Designing a minibinder for a bacterial flavin reductase-like protein

The target is a bacterial flavin reductase like domain-containing protein.

Target sequence: MNKITAEELNENPFKLIDKDWMLITAEKEGRTNMMTASWGGLGILWGKKVATIYIRRSRFTKGFVDDGDSFSLCVLGEEYRKQLSYCGTASGRNEDKIAASGLTVEHSDFESDGNNFSVPYFAESRLVLVCKKLYAQEMKPECFTKYGKDIPSKMYADDDWHTIYVAEIEQVLVK

Starting binder: MDYNKMNAEELGLAFLEWVMRNDLGHESPAGHPTDEEMAEFMKAFVKEEGVDPALAEAALKEAMEMMKELYAKGKKKR

A model of the two together, with the target as the first chain:
């Protein structure tokens, strides 16, 4: 895969995230795990190109993203729709989702702030965002404003709150 | 998208994508949706998206067959 700048992306984020989907991919204790996400964001914050992801308390992948300082967002082609549905509904706690999906783990390396990072991603990806975590906050019910007041009861009645992660995009990899 | 013009395989896949987009299925104690949970998700899909109920059984069967292969491959090897 080839490196480009984030400004060279030619993607509509609403299609890329809501339709193409992304695999949130992270490593913990030598194991790589992922989950499919159709919610997220791409933008600018603190003068940095950032990605936003959301992970429920109950997701096995949360432990992976929380344990380390980095993760990747991997976009696959249309031939992987079944695998993407599987990776968003099955838990890596009980299954080897990488083996099931037939995906190949590779690592991308970068240096930032005097530290070396090695970030897992999938070789089959058409686009990879290599991310360094900057901020994490679990959603709080008191933070919902007037027009969002019904979201907690509709989406979080089981108390399975999302954590919001904001991460700097350190590399963009394309085929 | 006109779900009611899809064949069973197409609708089964569309249903699986609907389950994912609605962030369903990750709560299962089995580690992936059971047949019973998938049947409940299909009922919600039919109701919320205006799917013809007559199409549901065949579409659910296709969706579950697609996922069974992946579940089998996901078994840990030793």
């Amino acid at each position: 895969m080839n490196k480009i700048t984030a400004e060279e992306l030619n993607e509509n984020p609403f299609k890329l995230i809501d339709k193409d989907w992304m695999l949130i991919t992270a490593e913990k204790e030598g194991r790589t795990n992922m989950m499919t996400a159709s919610w997220g964001g791409l933008g600018i914050l603190w003068g940095k190109k950032v990605a936003t992801i959301y992970i429920r308390r109950s997701r096995f992948t949360k432990g992976f993203v929380d344990d380390g300082d980095s993760f990747s967002l991997c976009v696959l082609g249309e031939e992987y729709r079944k695998q993407l549905s599987y990776c968003g509904t099955a838990s890596g706690r009980n299954e080897d989702k990488i083996a099931a999906s037939g995906l190949t783990v590779e690592h991308s390396d970068f240096e930032s702030d005097g530290n070396n990072f090695s970030v897992p991603y999938f070789a089959e990806s058409r686009l990879v965002l290599v991310c360094k975590k900057l901020y994490a906050q679990e959603m709080k019910p008191e933070c919902f404003t007037k027009y969002g007041k019904d979201i907690p009861s509709k989406m979080y009645a089981d108390d399975d709150w999302h954590t919001i992660y904001v991460a700097e995009i350190e590399q963009v990899l394309v085929k | 998208m006109d779900y009611n013009k899809m064949n069973a395989e197409e609708l089964g896949l569309a249903f699986l994508e609907w389950v994912m987009r609605n962030d369903l299925g990750h709560e299962s104690p089995a580690g992936h949706p059971t047949d019973e949970e998938m049947a409940e998700f299909m009922k919600a899909f039919v109701k919320e998206e205006g799917v013809d109920p007559a199409l549901a059984e065949a579409a659910l069967k296709e969706a579950m067959e697609m996922m069974k292969e992946l579940y089998a491959k996901g078994k840990k090897k030793r």

All structures and binding effects described here are computed, not measured.

In the starting binder, the first template, Met20 lies against the target's Trp21, Thr36, Ser38 and Gly88, while His26 touches target Arg56 and Arg59 and hydrogen-bonds to Asp160. Do the substitutions M20R and H26Y hurt or help binding?

Prediction: They hurt. Tyr26 keeps the histidine's partners. Arg20 hydrogen-bonds to the Gly88 backbone but brings a positive charge near target Arg59, into a site that probably prefers an uncharged side chain.

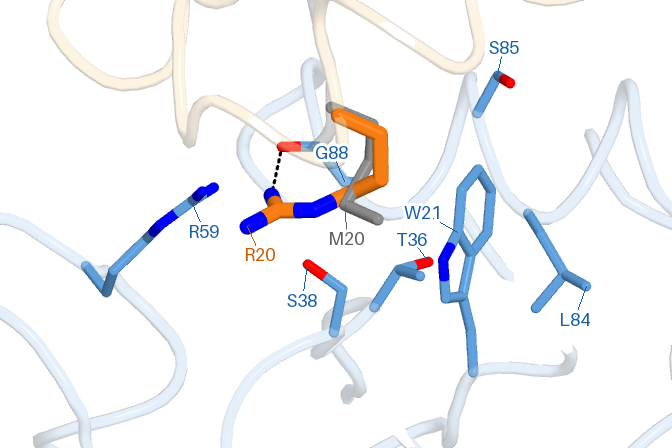
M20R near target Trp21, Thr36 and Arg59, with the old side chain gray, the new one orange and target residues blue. Each close-up shows one of several predicted models, with close polar atoms joined by dashes; the text goes by what most predictions agree on, which may be fewer bonds.

The binder's loop residue Leu24 grazes target Thr89, and Tyr71, in its third helix, rests on target Tyr86. Would L24R and Y71F strengthen the grip?

Prediction: No, the modelled grip weakens. Arg24 still only grazes Thr89, and Phe71 keeps Tyr86 while adding Ala90. These contacts do not explain the decline.

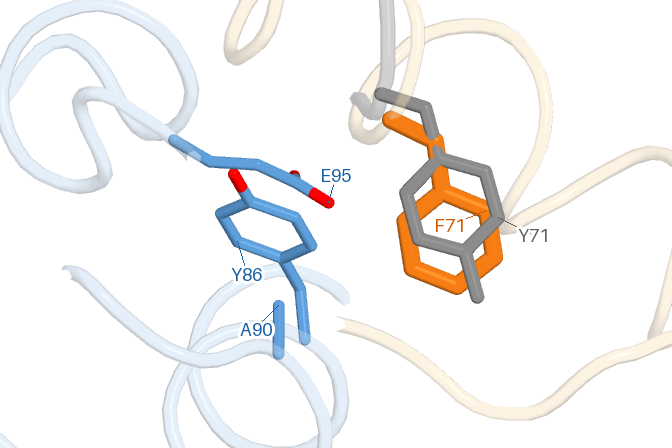
Y71F beside target Tyr86, Ala90 and Glu95.

Arg21, in the binder's first helix, leans on the target's Trp21, and Tyr71 on its Tyr86. Would R21K and Y71R be a gain or a loss?

Prediction: A gain, and the pair becomes the template. Lys21 keeps the tryptophan contact and forms a salt bridge with target Asp18, despite nearby Lys19. Arg71 keeps Tyr86 and reaches Glu95. Both put a positive charge near an acidic residue, so either may be responsible.

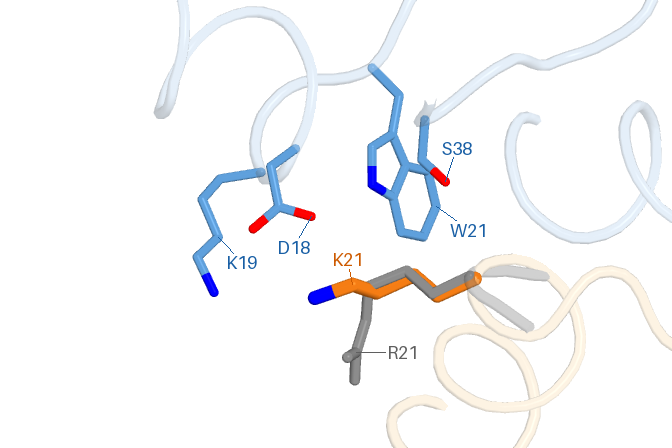
R21K among target Asp18, Lys19 and Trp21.

Binder Lys21 now pairs with target Asp18 and touches Trp21, while Lys73 meets target Ala100. Are K21H and K73F positive, negative or null for affinity?

Prediction: Null, most likely, so the template stays. His21 trades those contacts for hydrogen bonds to Asp18 and Ser38, which may compensate. Phe73 meets Ala100 just as lysine does.

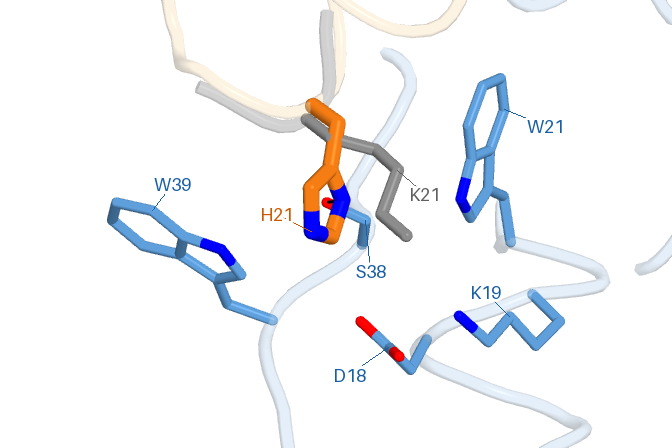
K21H near target Asp18, Trp21 and Ser38.

In the binder's third helix, Met66 rests on target Lys82 and Lys73 on Ala100. How do M66H and K73R rate: helpful, harmful or neutral?

Prediction: Harmful. Both new residues keep the same partners, though binder Glu17 no longer lies snugly against target Arg81. Histidine may suit the hydrocarbon stem of Lys82 less well than methionine, but the contacts give no clear cause.

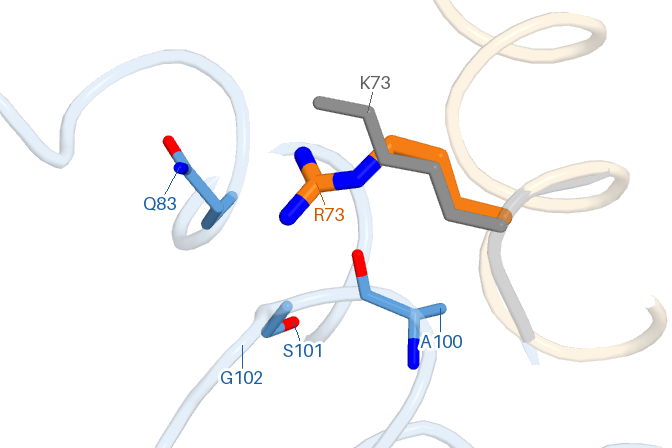
K73R beside target Gln83 and Ala100.

The template's Met20 nestles among target Trp21, Thr36, Ser85, Gly88 and Thr89, and its Arg71 spans Tyr86 and Glu95. Do M20W and R71K hurt or help?

Prediction: They hurt badly. Trp20 gains Ala37 and Ser38 but gives up Thr89, and Lys71 loses Tyr86. The bulky indole may crowd a site that flexible methionine fits, and lysine lacks the flat guanidinium group that can lie against an aromatic ring.

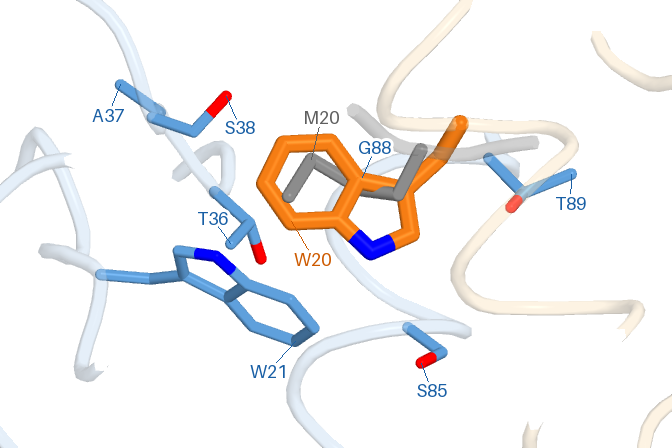
M20W among target Trp21, Thr36, Ser38 and Thr89.

Binder Leu13 touches target Arg81 and Lys82, while Glu17 touches Trp21 and makes a salt bridge with Arg81. Would L13F and E17Y tighten the binder's hold?

Prediction: No, the computed hold loosens. Phe13 keeps the leucine's partners, but Tyr17 retains only Trp21. Losing the charge pair with Arg81 is a plausible cause.

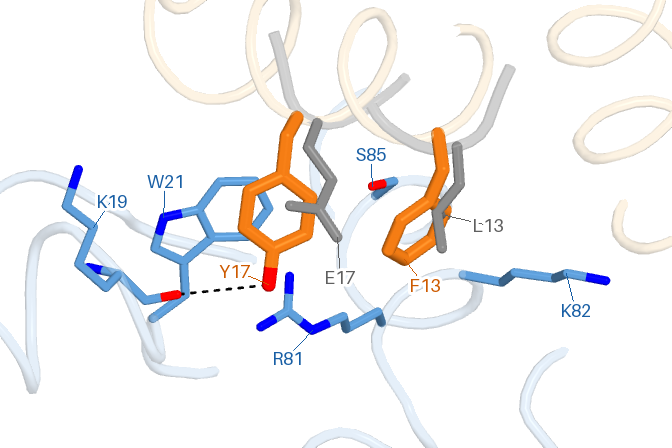
E17Y and L13F near target Trp21, Arg81 and Lys82.

The binder's Met67 lies against target Tyr86, and Leu70 sits among Lys82, Gln83 and Tyr86. Would M67L and L70K be a gain or a loss?

Prediction: A large loss. Leu67 still reaches Tyr86, but Lys70 lets go of Lys82 and Gln83. This face of the target's helix probably wants a nonpolar partner, and a positive charge beside Lys82 may be especially unwelcome.

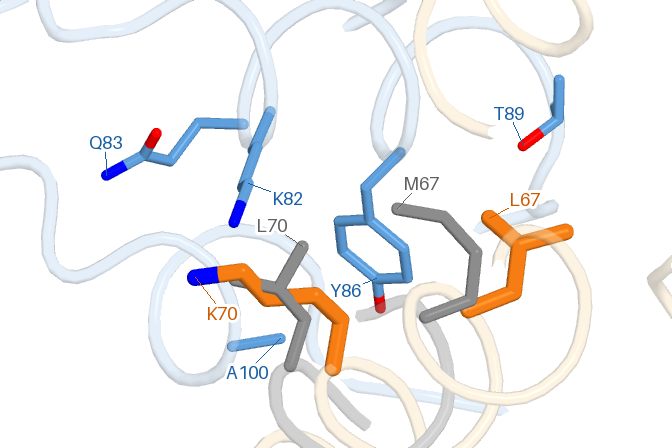
L70K and M67L facing target Lys82, Gln83 and Tyr86.

In the binder's loop, Leu24 only brushes target Thr89, and Glu27 sits near the similarly charged Asp158. Are L24G and E27I positive, negative or null for affinity?

Prediction: Positive, most likely, and both enter the template. Ile27 settles against target Arg59, Thr89 and Ala90. The backbones of binder Gly24 and Gly25 hydrogen-bond to Arg56 and Arg59 respectively, while binder Asp23 loses its salt bridges to those arginines. Glycine may free the loop to rearrange, as isoleucine replaces repulsion with nonpolar contact.

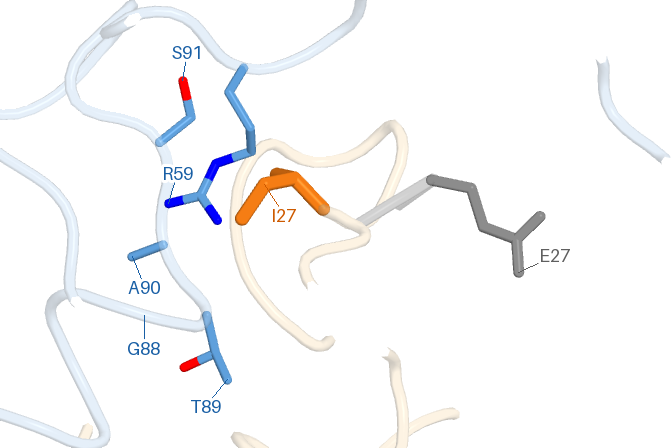
E27I near target Arg59, Thr89 and Ala90, with the old binder laid onto the new pose.

Binder Met67 touches target Tyr86, whereas Glu69 has no lasting partner on the target. How do M67W and E69R rate: helpful, harmful or neutral?

Prediction: Harmful. Trp67 spreads over Ser85, Tyr86 and Thr89, Arg69 stays out of contact, and binder Arg71 gains a salt bridge with target Glu95. The contacts offer no explanation, a reminder that touching more need not improve a design.

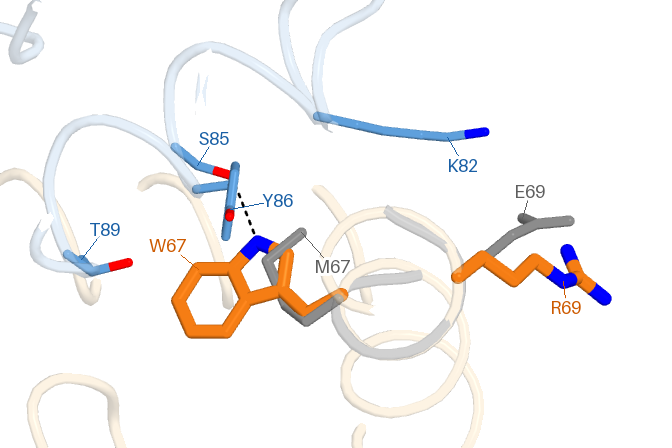
M67W and E69R with target Ser85, Tyr86 and Thr89.

The binder's Glu17 touches target Trp21 and pairs with Arg81, and its Gly25 backbone hydrogen-bonds to Arg59. Do E17F and G25Y hurt or help?

Prediction: They hurt severely, and the binder shifts on the target. Phe17 touches Trp21 and Arg81 but cannot form a salt bridge. Tyr25 merely skims Arg59 and Gly88, and the backbone hydrogen bonds at positions 24 and 25 vanish, suggesting that this loop shape depends on glycine.

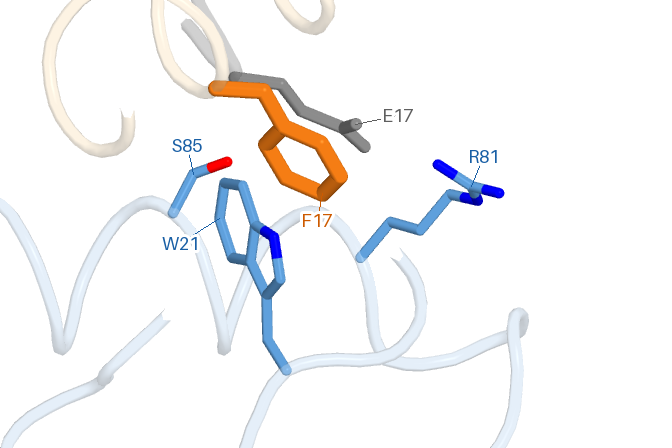
E17F beside target Trp21 and Arg81.

Binder Leu70 lies among target Lys82, Gln83 and Tyr86, with Lys73 against Ala100. Would L70D and K73R strengthen the grip?

Prediction: No, it is expected to weaken sharply, and no reliable bound arrangement emerges. There are no new contacts to interpret, but the earlier step with L70K also fares very poorly, hinting that position 70 tolerates neither charge.

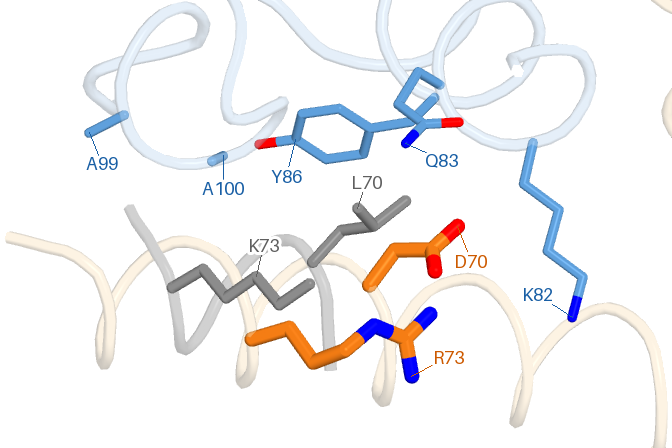
L70D and K73R with target Lys82, Tyr86 and Ala100.

The binder's Lys21 bonds to target Asp18 and touches Trp21, while Ile27 contacts Arg59, Thr89 and Ala90. Would K21R and I27Y be a gain or a loss?

Prediction: A loss. Arg21 keeps only Trp21, missing Asp18 as it does in the starting design, so charge alone seems insufficient. Tyr27 moves to Ser58 and Ser91, perhaps being too large for the isoleucine's niche.

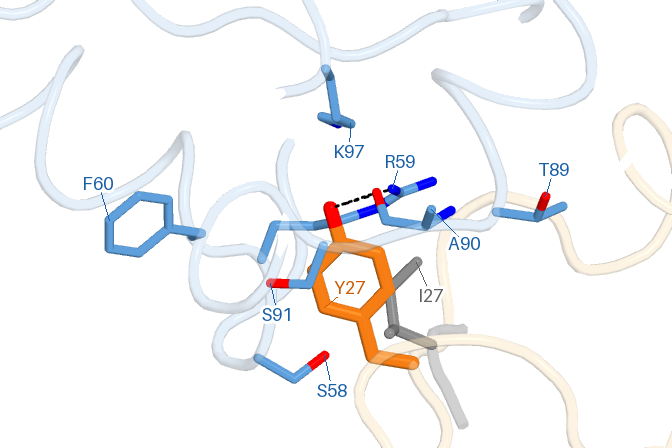
I27Y near target Ser58, Arg59, Ala90 and Ser91.

Binder Met66 rests on target Lys82, and Arg71 on Tyr86 and Glu95. Are M66L and R71D positive, negative or null for affinity?

Prediction: Strongly negative, most likely. Leu66 keeps Lys82. Asp71 hydrogen-bonds to Tyr86 but sets a negative charge beside Glu95, and that repulsion probably contributes.

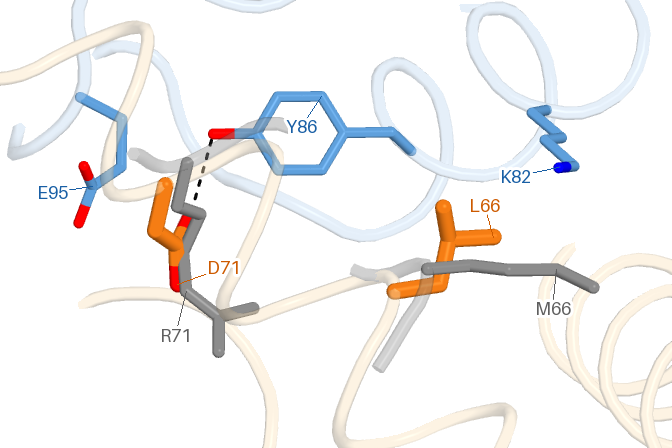
R71D and M66L facing target Lys82, Tyr86 and Glu95.

The binder's Met20 sits among target Trp21, Thr36, Ser85, Gly88 and Thr89, while Gly74 lightly touches Asp96, Ala99 and Ala100. How do M20R and G74A rate: helpful, harmful or neutral?

Prediction: Very harmful. Arg20 keeps those partners except Ser85, Ala74 meets Ala100, and binder Arg71 slips off target Tyr86. As in the first step, burying a charge at position 20 may be costly, though the added methyl at 74 could also crowd the target.

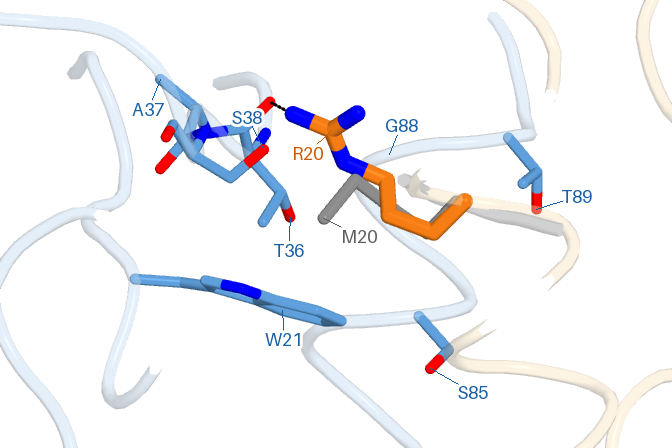
M20R among target Trp21, Thr36, Ser85 and Thr89.

Binder Asp23 now makes only glancing contact with target Arg56, and Met38, in the second helix, has no consistent target contact. Do D23M and M38Q hurt or help?

Prediction: They help, and both join the template. Met23 lies against target Thr89, while Gln38 stays clear of the interface. Swapping an underused charge for nonpolar contact is the likelier reason, although the two substitutions are not tested apart.

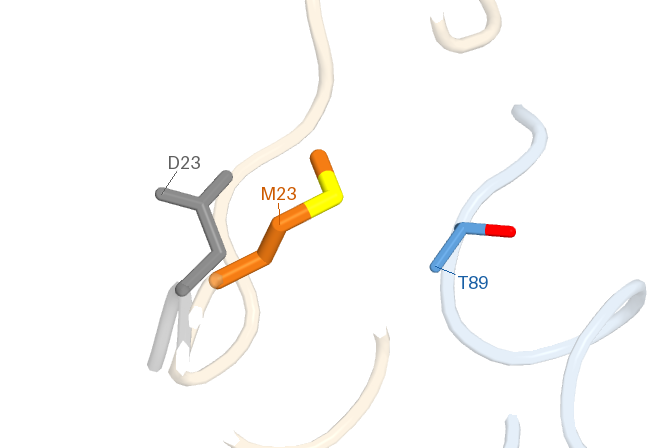
D23M beside target Thr89.

Binder Met23 touches target Thr89, and Ile27 touches Arg59, Thr89 and Ala90. Would M23Y and I27T strengthen the grip?

Prediction: No, the modelled grip slackens. Tyr23 finds no stable partner, Thr27 just grazes Ser58 and Arg59, and the backbone hydrogen bonds of binder Gly24 and Gly25 disappear. The aliphatic side chains around Thr89 may help hold the loop in place.

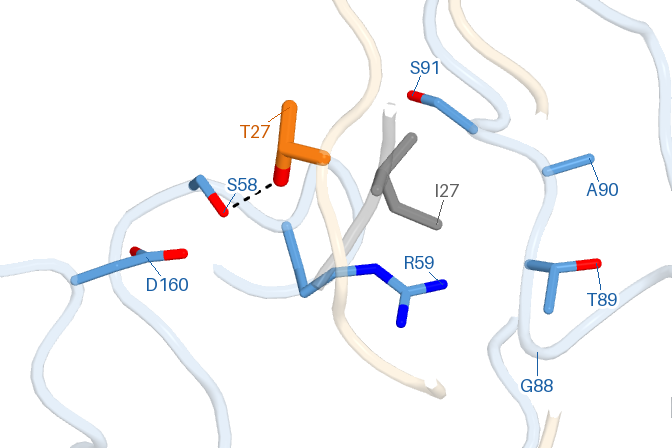
I27T near target Ser58, Arg59 and Thr89.

The best design carries R21K, D23M, L24G, E27I, M38Q and Y71R. It is predicted to bind far better than the start, with a confidently modelled interface.

Final binder: MDYNKMNAEELGLAFLEWVMKNMGGHISPAGHPTDEEQAEFMKAFVKEEGVDPALAEAALKEAMEMMKELRAKGKKKR

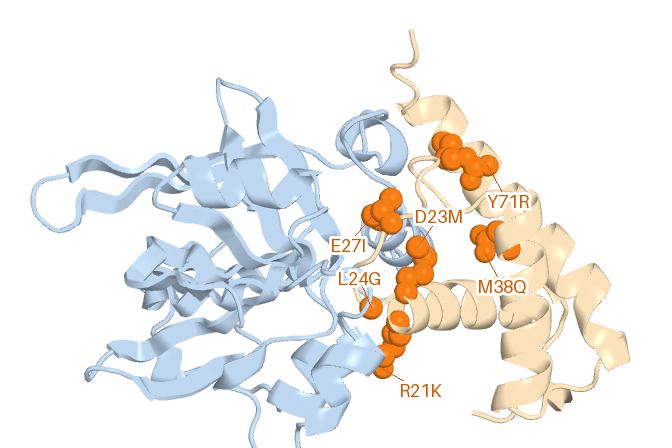
The final complex, with the target pale blue, the binder pale orange and side chains that differ from the start as orange spheres.

What does this target want from a binder? Since substitutions come in pairs, each preference is an inference. In the binder's first helix, the predictions favor methionine at 20, among target Trp21, Thr36 and Gly88, flanked by glutamate at 17 for Arg81 and lysine at 21 for Asp18. They favor aliphatic side chains around target Thr89, namely Met23 and Ile27, and glycines at 24 and 25 whose backbones can reach Arg56 and Arg59.

In the third helix, the predictions favor Met66, Met67 and Leu70 against the target helix bearing Lys82 and Tyr86, with arginine at 71 spanning Tyr86 and Glu95. They argue against charges at 20 or 70, an acid at 71, and large aromatic replacements at 17, 20, 23, 25, 27 or 67.